Engineer: The target is a CAP domain-containing protein from Ferrimonas, or possibly one domain of it: MFKPRWSCSALLLYAMTVSISANDKGGMGVDTLPGPRESASVQYLACTEEIGRLLEQINAIRAEGANCVGSYMEPVSSLRPNPLLEHAAFEHAYSMATHNFLSHTGRDGRDVGQRVSSYGYHWRLVGENIAAGQPSVDKAVEEWLESAEHCRNLMSAEYRETGFACVANPRAEYRYYWVQVFATSME

The starting design is a 69-residue minibinder: MTKFEKAAKEFLEEIGLDGLLDIDENTIIELRYPVGEDEYITVTLYVKDDKYFLLLKDENGEPEIISLN

Predicted structure:
Amino acid sequence: MFKPRWSCSALLLYAMTVSISANDKGGMGVDTLPGPRESASVQYLACTEEIGRLLEQINAIRAEGANCVGSYMEPVSSLRPNPLLEHAAFEHAYSMATHNFLSHTGRDGRDVGQRVSSYGYHWRLVGENIAAGQPSVDKAVEEWLESAEHCRNLMSAEYRETGFACVANPRAEYRYYWVQVFATSME
Amino acid sequence: MTKFEKAAKEFLEEIGLDGLLDIDENTIIELRYPVGEDEYITVTLYVKDDKYFLLLKDENGEPEIISLN
């Protein structure tokens, strides 16, 4: 089994000012990032429509069961979207796209657990998937299903809630930055 | 066993060695293990340079790193 690896050198941190014009085709974004005058400095393509499709596809797979490369995984319950997890995912995707890096460690040193906690989600289990470069949900899901281990992770009964984000920045190295946060609450 | 060793063992049993995710540097998983009232040991699974690690810490932030390789 090959593990394609984009992020072998992804520990590079860039402090860059990005000036981009954006066409937001996703409609209503969950953009909580302040920007009194960001229109001229940074533009983002909110992948809101793609995020909805991603959740639907993942839950359809979970409900039907999946063959994870020769190992059948029984159906599991749907993941519920959670706005606190979505905010944490967006914050990190936005940071990676804006500052042109790919890492679980934010520029402030925080990991996913600390980010999720900062939004008020009291987690028992939390995980984060990051990806960069995939231009669509269909490609991201396809790659996950073709990996036995990612496929088994998608089918994990341990997760209850999730939040997705996608930020597109044409000036960044990978253009598309994907974050999935998944969690089970302490309560 | 120490509290950290116990938490690491419980993490691996809960995630499963045969169910250990095919994760790379693009995936991180954290789990909290209670050890008292509002006290936890946090176990973080991450990948660096194709090697798997557990980062273990309690509320006091005294971390320990275990290589799974």

Where do they meet?

Analyst: The binder's first strand and the loop before it run along a target strand, pairing backbones with target Arg124, Val126, Glu128 and Ile130. Target His104, Asp111, Trp123 and Met186 flank this stretch. All structures and binding changes here are computed predictions, not observations.

Engineer: What happens with arginine in place of binder Leu20 and aspartate in place of Glu30?

Analyst: The variant is predicted to bind more weakly, with no reliable pose. Leu20 has no steady target contact, while Glu30 hydrogen-bonds to the backbone of target Gly113 and rests against Trp123 and Val126. Aspartate may be too short for that, but either substitution could be responsible.

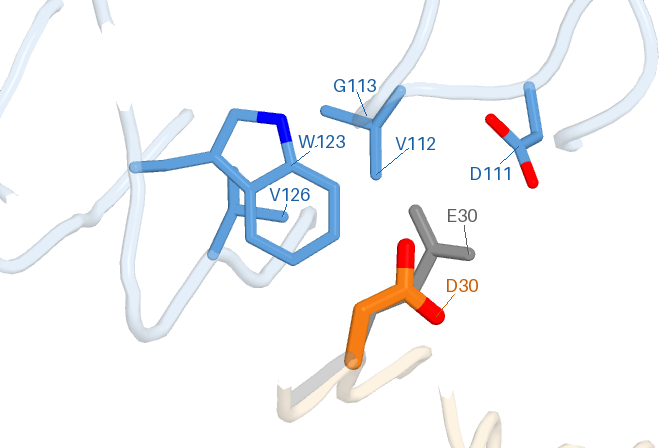
Aspartate in place of Glu30, overlaid on the earlier pose near target Asp111, Gly113 and Trp123, with the old side chain gray, the new orange and target residues blue. Only one of the repeated predictions is pictured each time, with dashes for its possible hydrogen bonds; the text counts only contacts that most of the models share.

Engineer: And phenylalanine in place of Ile28, with leucine in place of Tyr33?

Analyst: That pair is predicted to be damaging, and the binder's placement becomes uncertain. Ile28 sits in the first strand against target His104, where a ring might be too bulky. Tyr33 only grazes target Arg124, though its replacement could also matter.

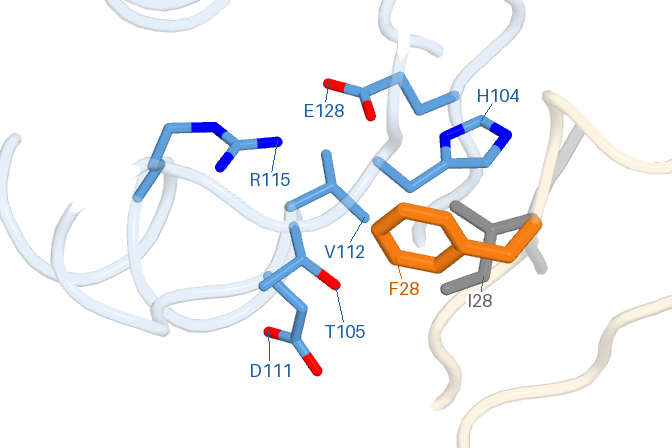
Phenylalanine in place of Ile28, overlaid on the earlier pose near target His104 and Glu128.

Engineer: What about serine in place of Leu31?

Analyst: Weaker binding is predicted, again without a dependable pose. Leu31 lies against target Leu125, and a polar hydroxyl presumably suits that greasy neighbour poorly.

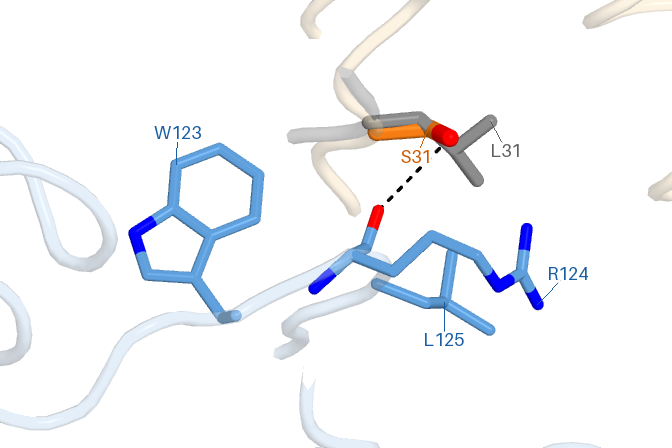
Serine in place of Leu31, beside target Trp123, Arg124 and Leu125.

Engineer: Take aspartate in place of Glu14 and lysine in place of Arg32.

Analyst: Together they are predicted to be damaging, leaving no trustworthy pose. Glu14, on the first helix, forms a salt bridge with target Arg124, and Arg32 hydrogen-bonds to the backbone of target Trp123. Both charges survive, so reach or shape may be at issue.

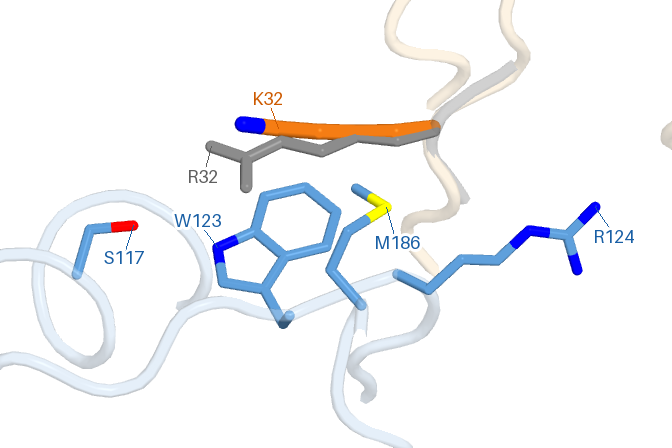
Lysine in place of Arg32, overlaid on the earlier pose near target Trp123, Arg124 and Met186.

Engineer: How does arginine in place of Tyr40 fare?

Analyst: It is predicted to bind more weakly, and its pose is in doubt. Tyr40, on the second strand, leans on target Met186, which probably prefers an aromatic ring to a flexible, charged chain.

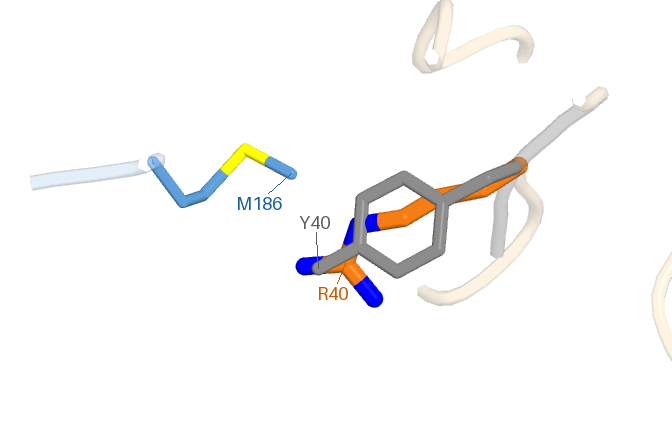
Arginine in place of Tyr40, overlaid on the earlier pose near target Met186.

Engineer: What about phenylalanine in place of Leu31 and leucine in place of Tyr52?

Analyst: This variant is predicted to bind more tightly and becomes the best design so far. Phe31 keeps the contact with target Leu125 and also reaches Arg124. The pose shifts, and binder Asp22 gains a salt bridge with target Arg152 while nearing the like-charged Glu149. Position 52 has no steady target contact either way, but neither substitution can be credited alone.

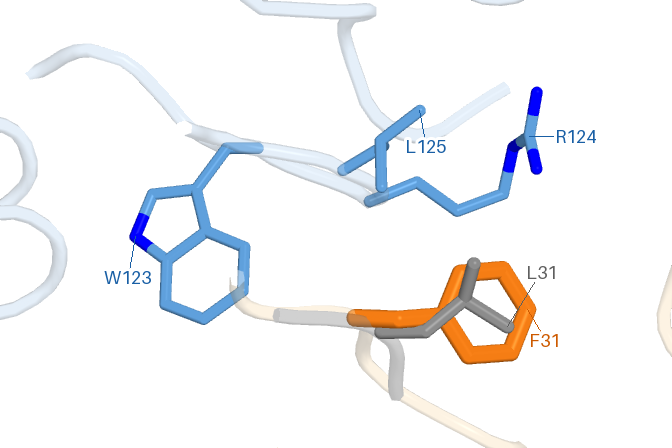
Phenylalanine in place of Leu31 near target Arg124 and Leu125, with the old binder overlaid on the new pose.

Engineer: And lysine in place of Glu30?

Analyst: The substitution is predicted to be advantageous, and it carries forward. Glu30 puts a negative charge beside target Asp111. In a shifted pose, lysine forms a salt bridge there and keeps the backbone pairing with target Val126. Turning repulsion into attraction likely explains the gain.

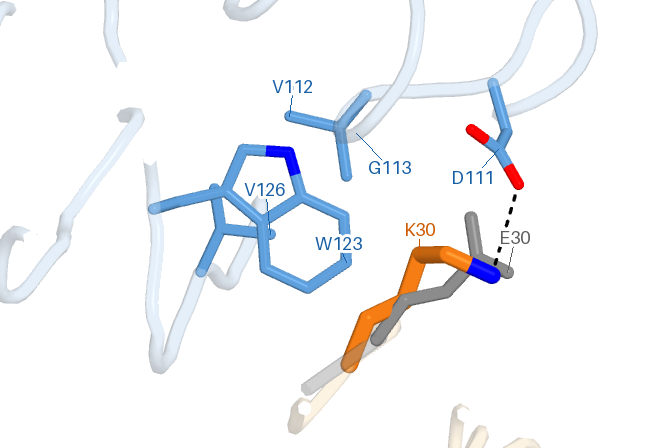
Lysine in place of Glu30 near target Asp111, Trp123 and Val126, with the old binder overlaid on the new pose.

Engineer: Suppose we have leucine in place of both Glu25 and Lys30.

Analyst: Predicted binding is weaker than for the best design so far. The pose moves, and loop residue 25 loses its backbone hydrogen bond to target His104. Leu30 still touches target Trp123 but cannot bridge to Asp111. Either loss could contribute.

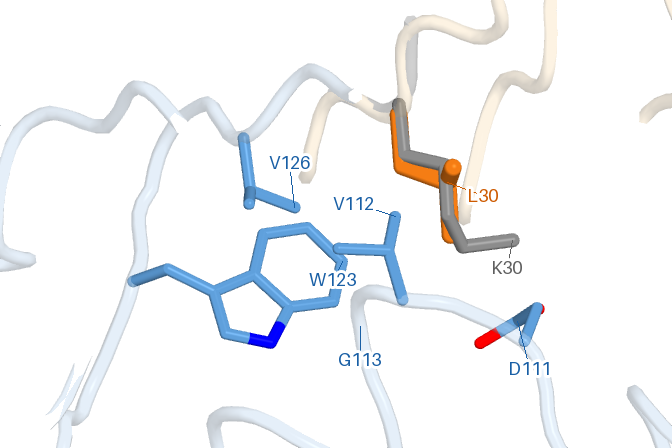
Leucine in place of Lys30 near target Asp111 and Trp123, with the old binder overlaid on the new pose.

Engineer: What of alanine in place of Phe31, with aspartate in place of Glu59?

Analyst: These are predicted to be tolerated, with binding about unchanged, so the best design so far stands. The pose shifts and Ala31 only brushes target Leu125, while loop position 59 makes no steady contact before or after. A large side chain at 31 seems dispensable here, so serine's earlier result may reflect its polarity or the different surrounding sequence.

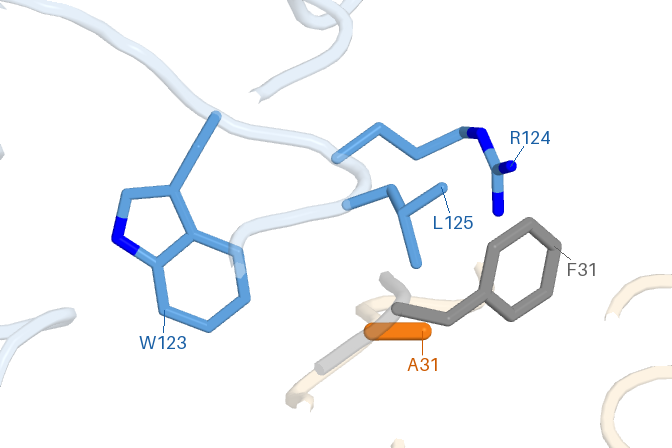
Alanine in place of Phe31, beside target Trp123, Arg124 and Leu125.

Engineer: And aspartate in place of Glu14 on its own?

Analyst: It is predicted to bind far more weakly. The salt bridge with target Arg124 disappears, probably because aspartate is one carbon too short. New contacts from binder residues 22, 23 and 27 with target Ala148 and Glu149 do not compensate.

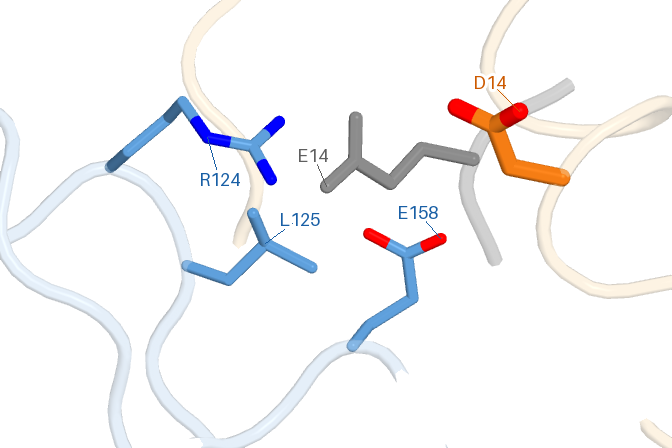
Aspartate in place of Glu14, near target Arg124, Leu125 and Glu158.

Engineer: What does methionine in place of Gly19 do?

Analyst: Tighter binding is predicted, making this the best design so far. Gly19, in the second helix, has no steady target contact. Methionine reaches target Tyr159, plausibly adding nonpolar packing against its ring.

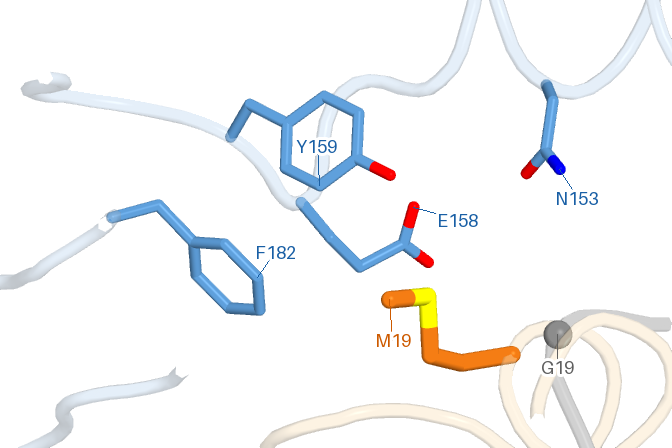
Methionine in place of Gly19, near target Asn153, Tyr159 and Phe182.

Engineer: And methionine in place of Phe11?

Analyst: That is predicted to be severely damaging. Phe11 extends from the first helix to target Leu125, and methionine loses that contact. The rigid ring may also support the binder's own fold.

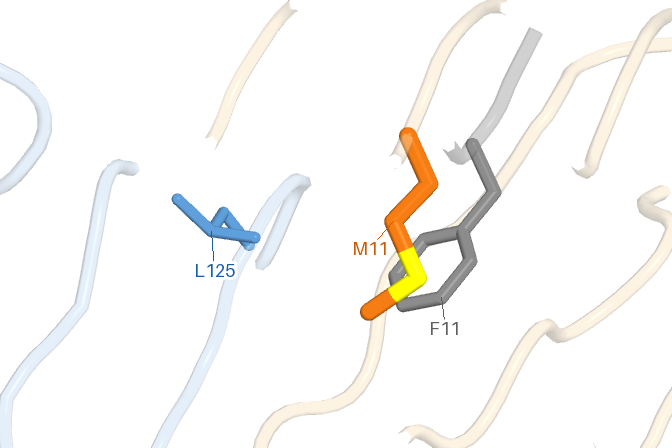
Methionine in place of Phe11, near target Leu125.

Engineer: How about leucine in place of Asn26?

Analyst: The variant is predicted to bind much more weakly. The contacts do not explain it, since Leu26 keeps the backbone hydrogen bonds to target His104 and Ile130 and even adds packing against Leu102. Asparagine may favor a loop shape that leucine adopts less readily.

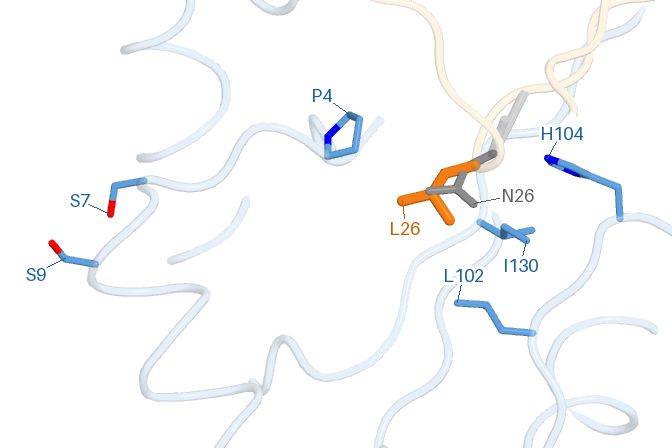
Leucine in place of Asn26, near target Leu102, His104 and Ile130.

Engineer: What about asparagine in place of Glu25?

Analyst: The substitution is predicted to be damaging. Both residues make the same backbone hydrogen bond to target His104, so the contacts leave the cause open.

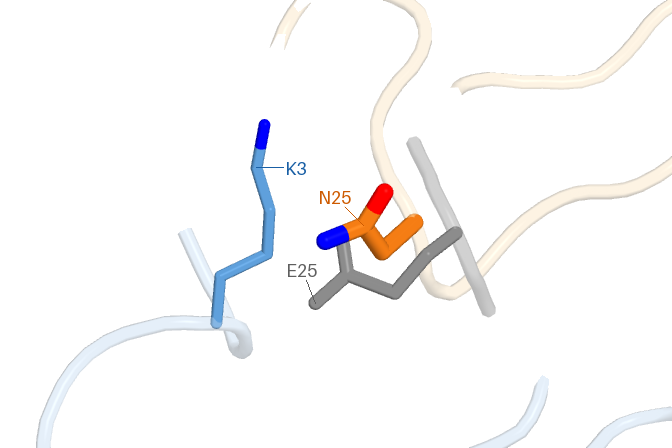
Asparagine in place of Glu25, near target Lys3.

Engineer: Take alanine in place of Asp22 and glutamine in place of Lys30.

Analyst: The pair is predicted to be advantageous, and both enter the best design so far. By this stage loop residue Asp22 only skims target Asn153, whereas alanine settles against Arg152 and Asn153. Gln30 trades the salt bridge for hydrogen bonds to target Asp111 and the Gly113 backbone. A neutral polar group appears workable there, though the gain could come from either substitution.

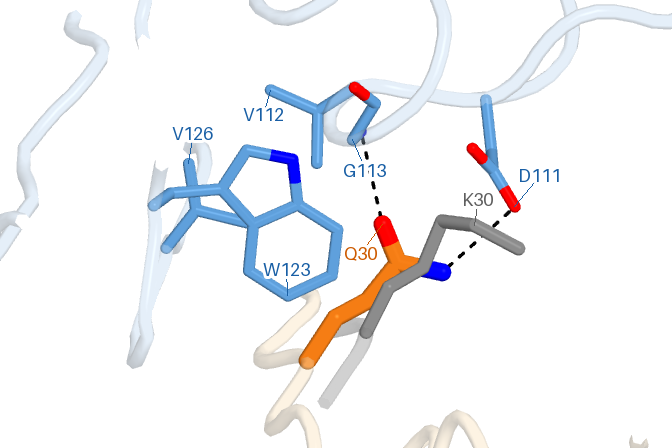
Glutamine in place of Lys30, near target Asp111, Gly113 and Trp123.

Engineer: And tyrosine in place of Gln30, with lysine in place of Arg32?

Analyst: Far weaker binding is predicted. Tyr30 presses against target Asp111 and Val112 but lacks glutamine's side-chain hydrogen bonds. Lys32 keeps arginine's packing yet loses its hydrogen bonds to target Ser117 and the Trp123 backbone. Packing also rearranges along binder residues 27 to 29. The lost polar bonds are a likely cause, but the blame cannot be divided.

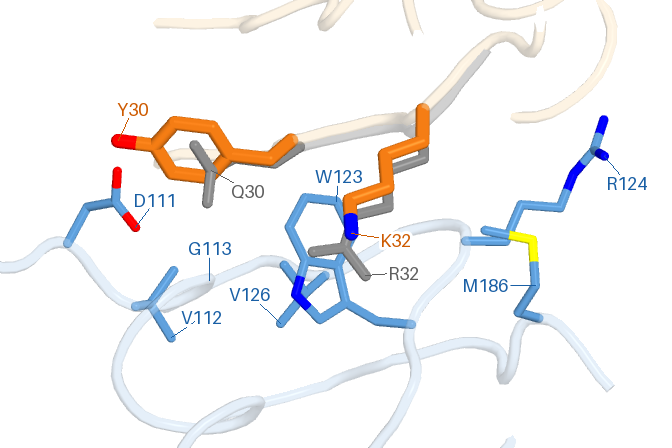
Tyrosine in place of Gln30 and lysine in place of Arg32, near target Asp111, Trp123 and Met186.

Engineer: What about glutamate in place of Asp18 and glutamine in place of Ile28?

Analyst: This variant is predicted to bind more weakly. Glu18, in the second helix, forms a salt bridge with target Arg152, which aspartate scarcely reaches. Gln28 keeps the backbone pairing with target Glu128 but no longer packs against it. That loss may outweigh the new bridge, although neither substitution appears alone.

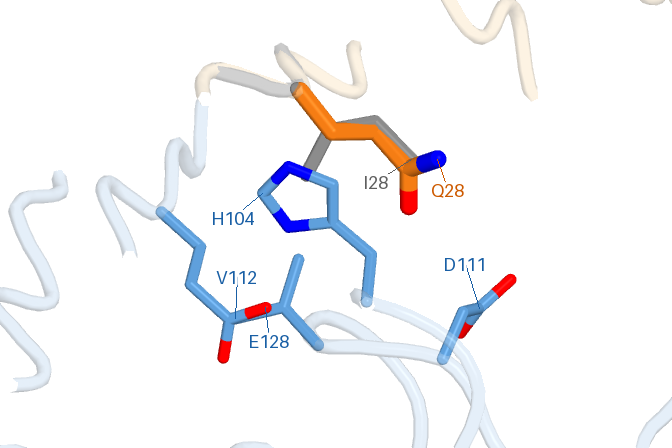
Glutamine in place of Ile28 near target His104 and Glu128, with the old binder overlaid on the new pose.

Engineer: Which design is best overall?

Analyst: The one carrying Met19, Ala22, Gln30, Phe31 and Leu52. It is predicted to bind far more tightly than the starting design, with a confidently modelled interface: MTKFEKAAKEFLEEIGLDMLLAIDENTIIQFRYPVGEDEYITVTLYVKDDKLFLLLKDENGEPEIISLN

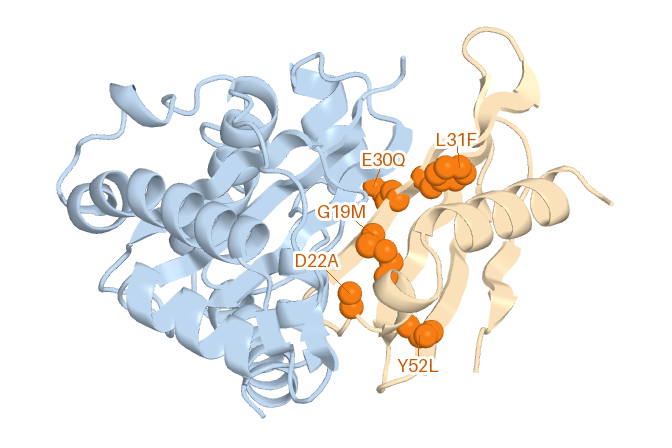
The final complex, with the target pale blue, the binder pale orange and side chains that differ from the start as orange spheres.

Engineer: So what does this target want from a binder?

Analyst: The predictions favor backbone pairing from binder positions 26, 28, 30 and 32 along the target strand. Around it they favor glutamate at 14 to reach target Arg124, phenylalanine at 11 near Leu125, methionine at 19 against Tyr159 and tyrosine at 40 against Met186. Position 30 suits a long hydrogen-bond donor, lysine or glutamine, facing target Asp111. Position 31 accepts nonpolar side chains of varied size, and the loop does best keeping Glu25 and Asn26. Ala22, Ile28 and Arg32 are also favored, though that evidence comes only from paired substitutions.

The predictions argue against a negative charge beside target Asp111, a shorter acid at binder position 14, serine at 31, and trading away the rings at 11 and 40.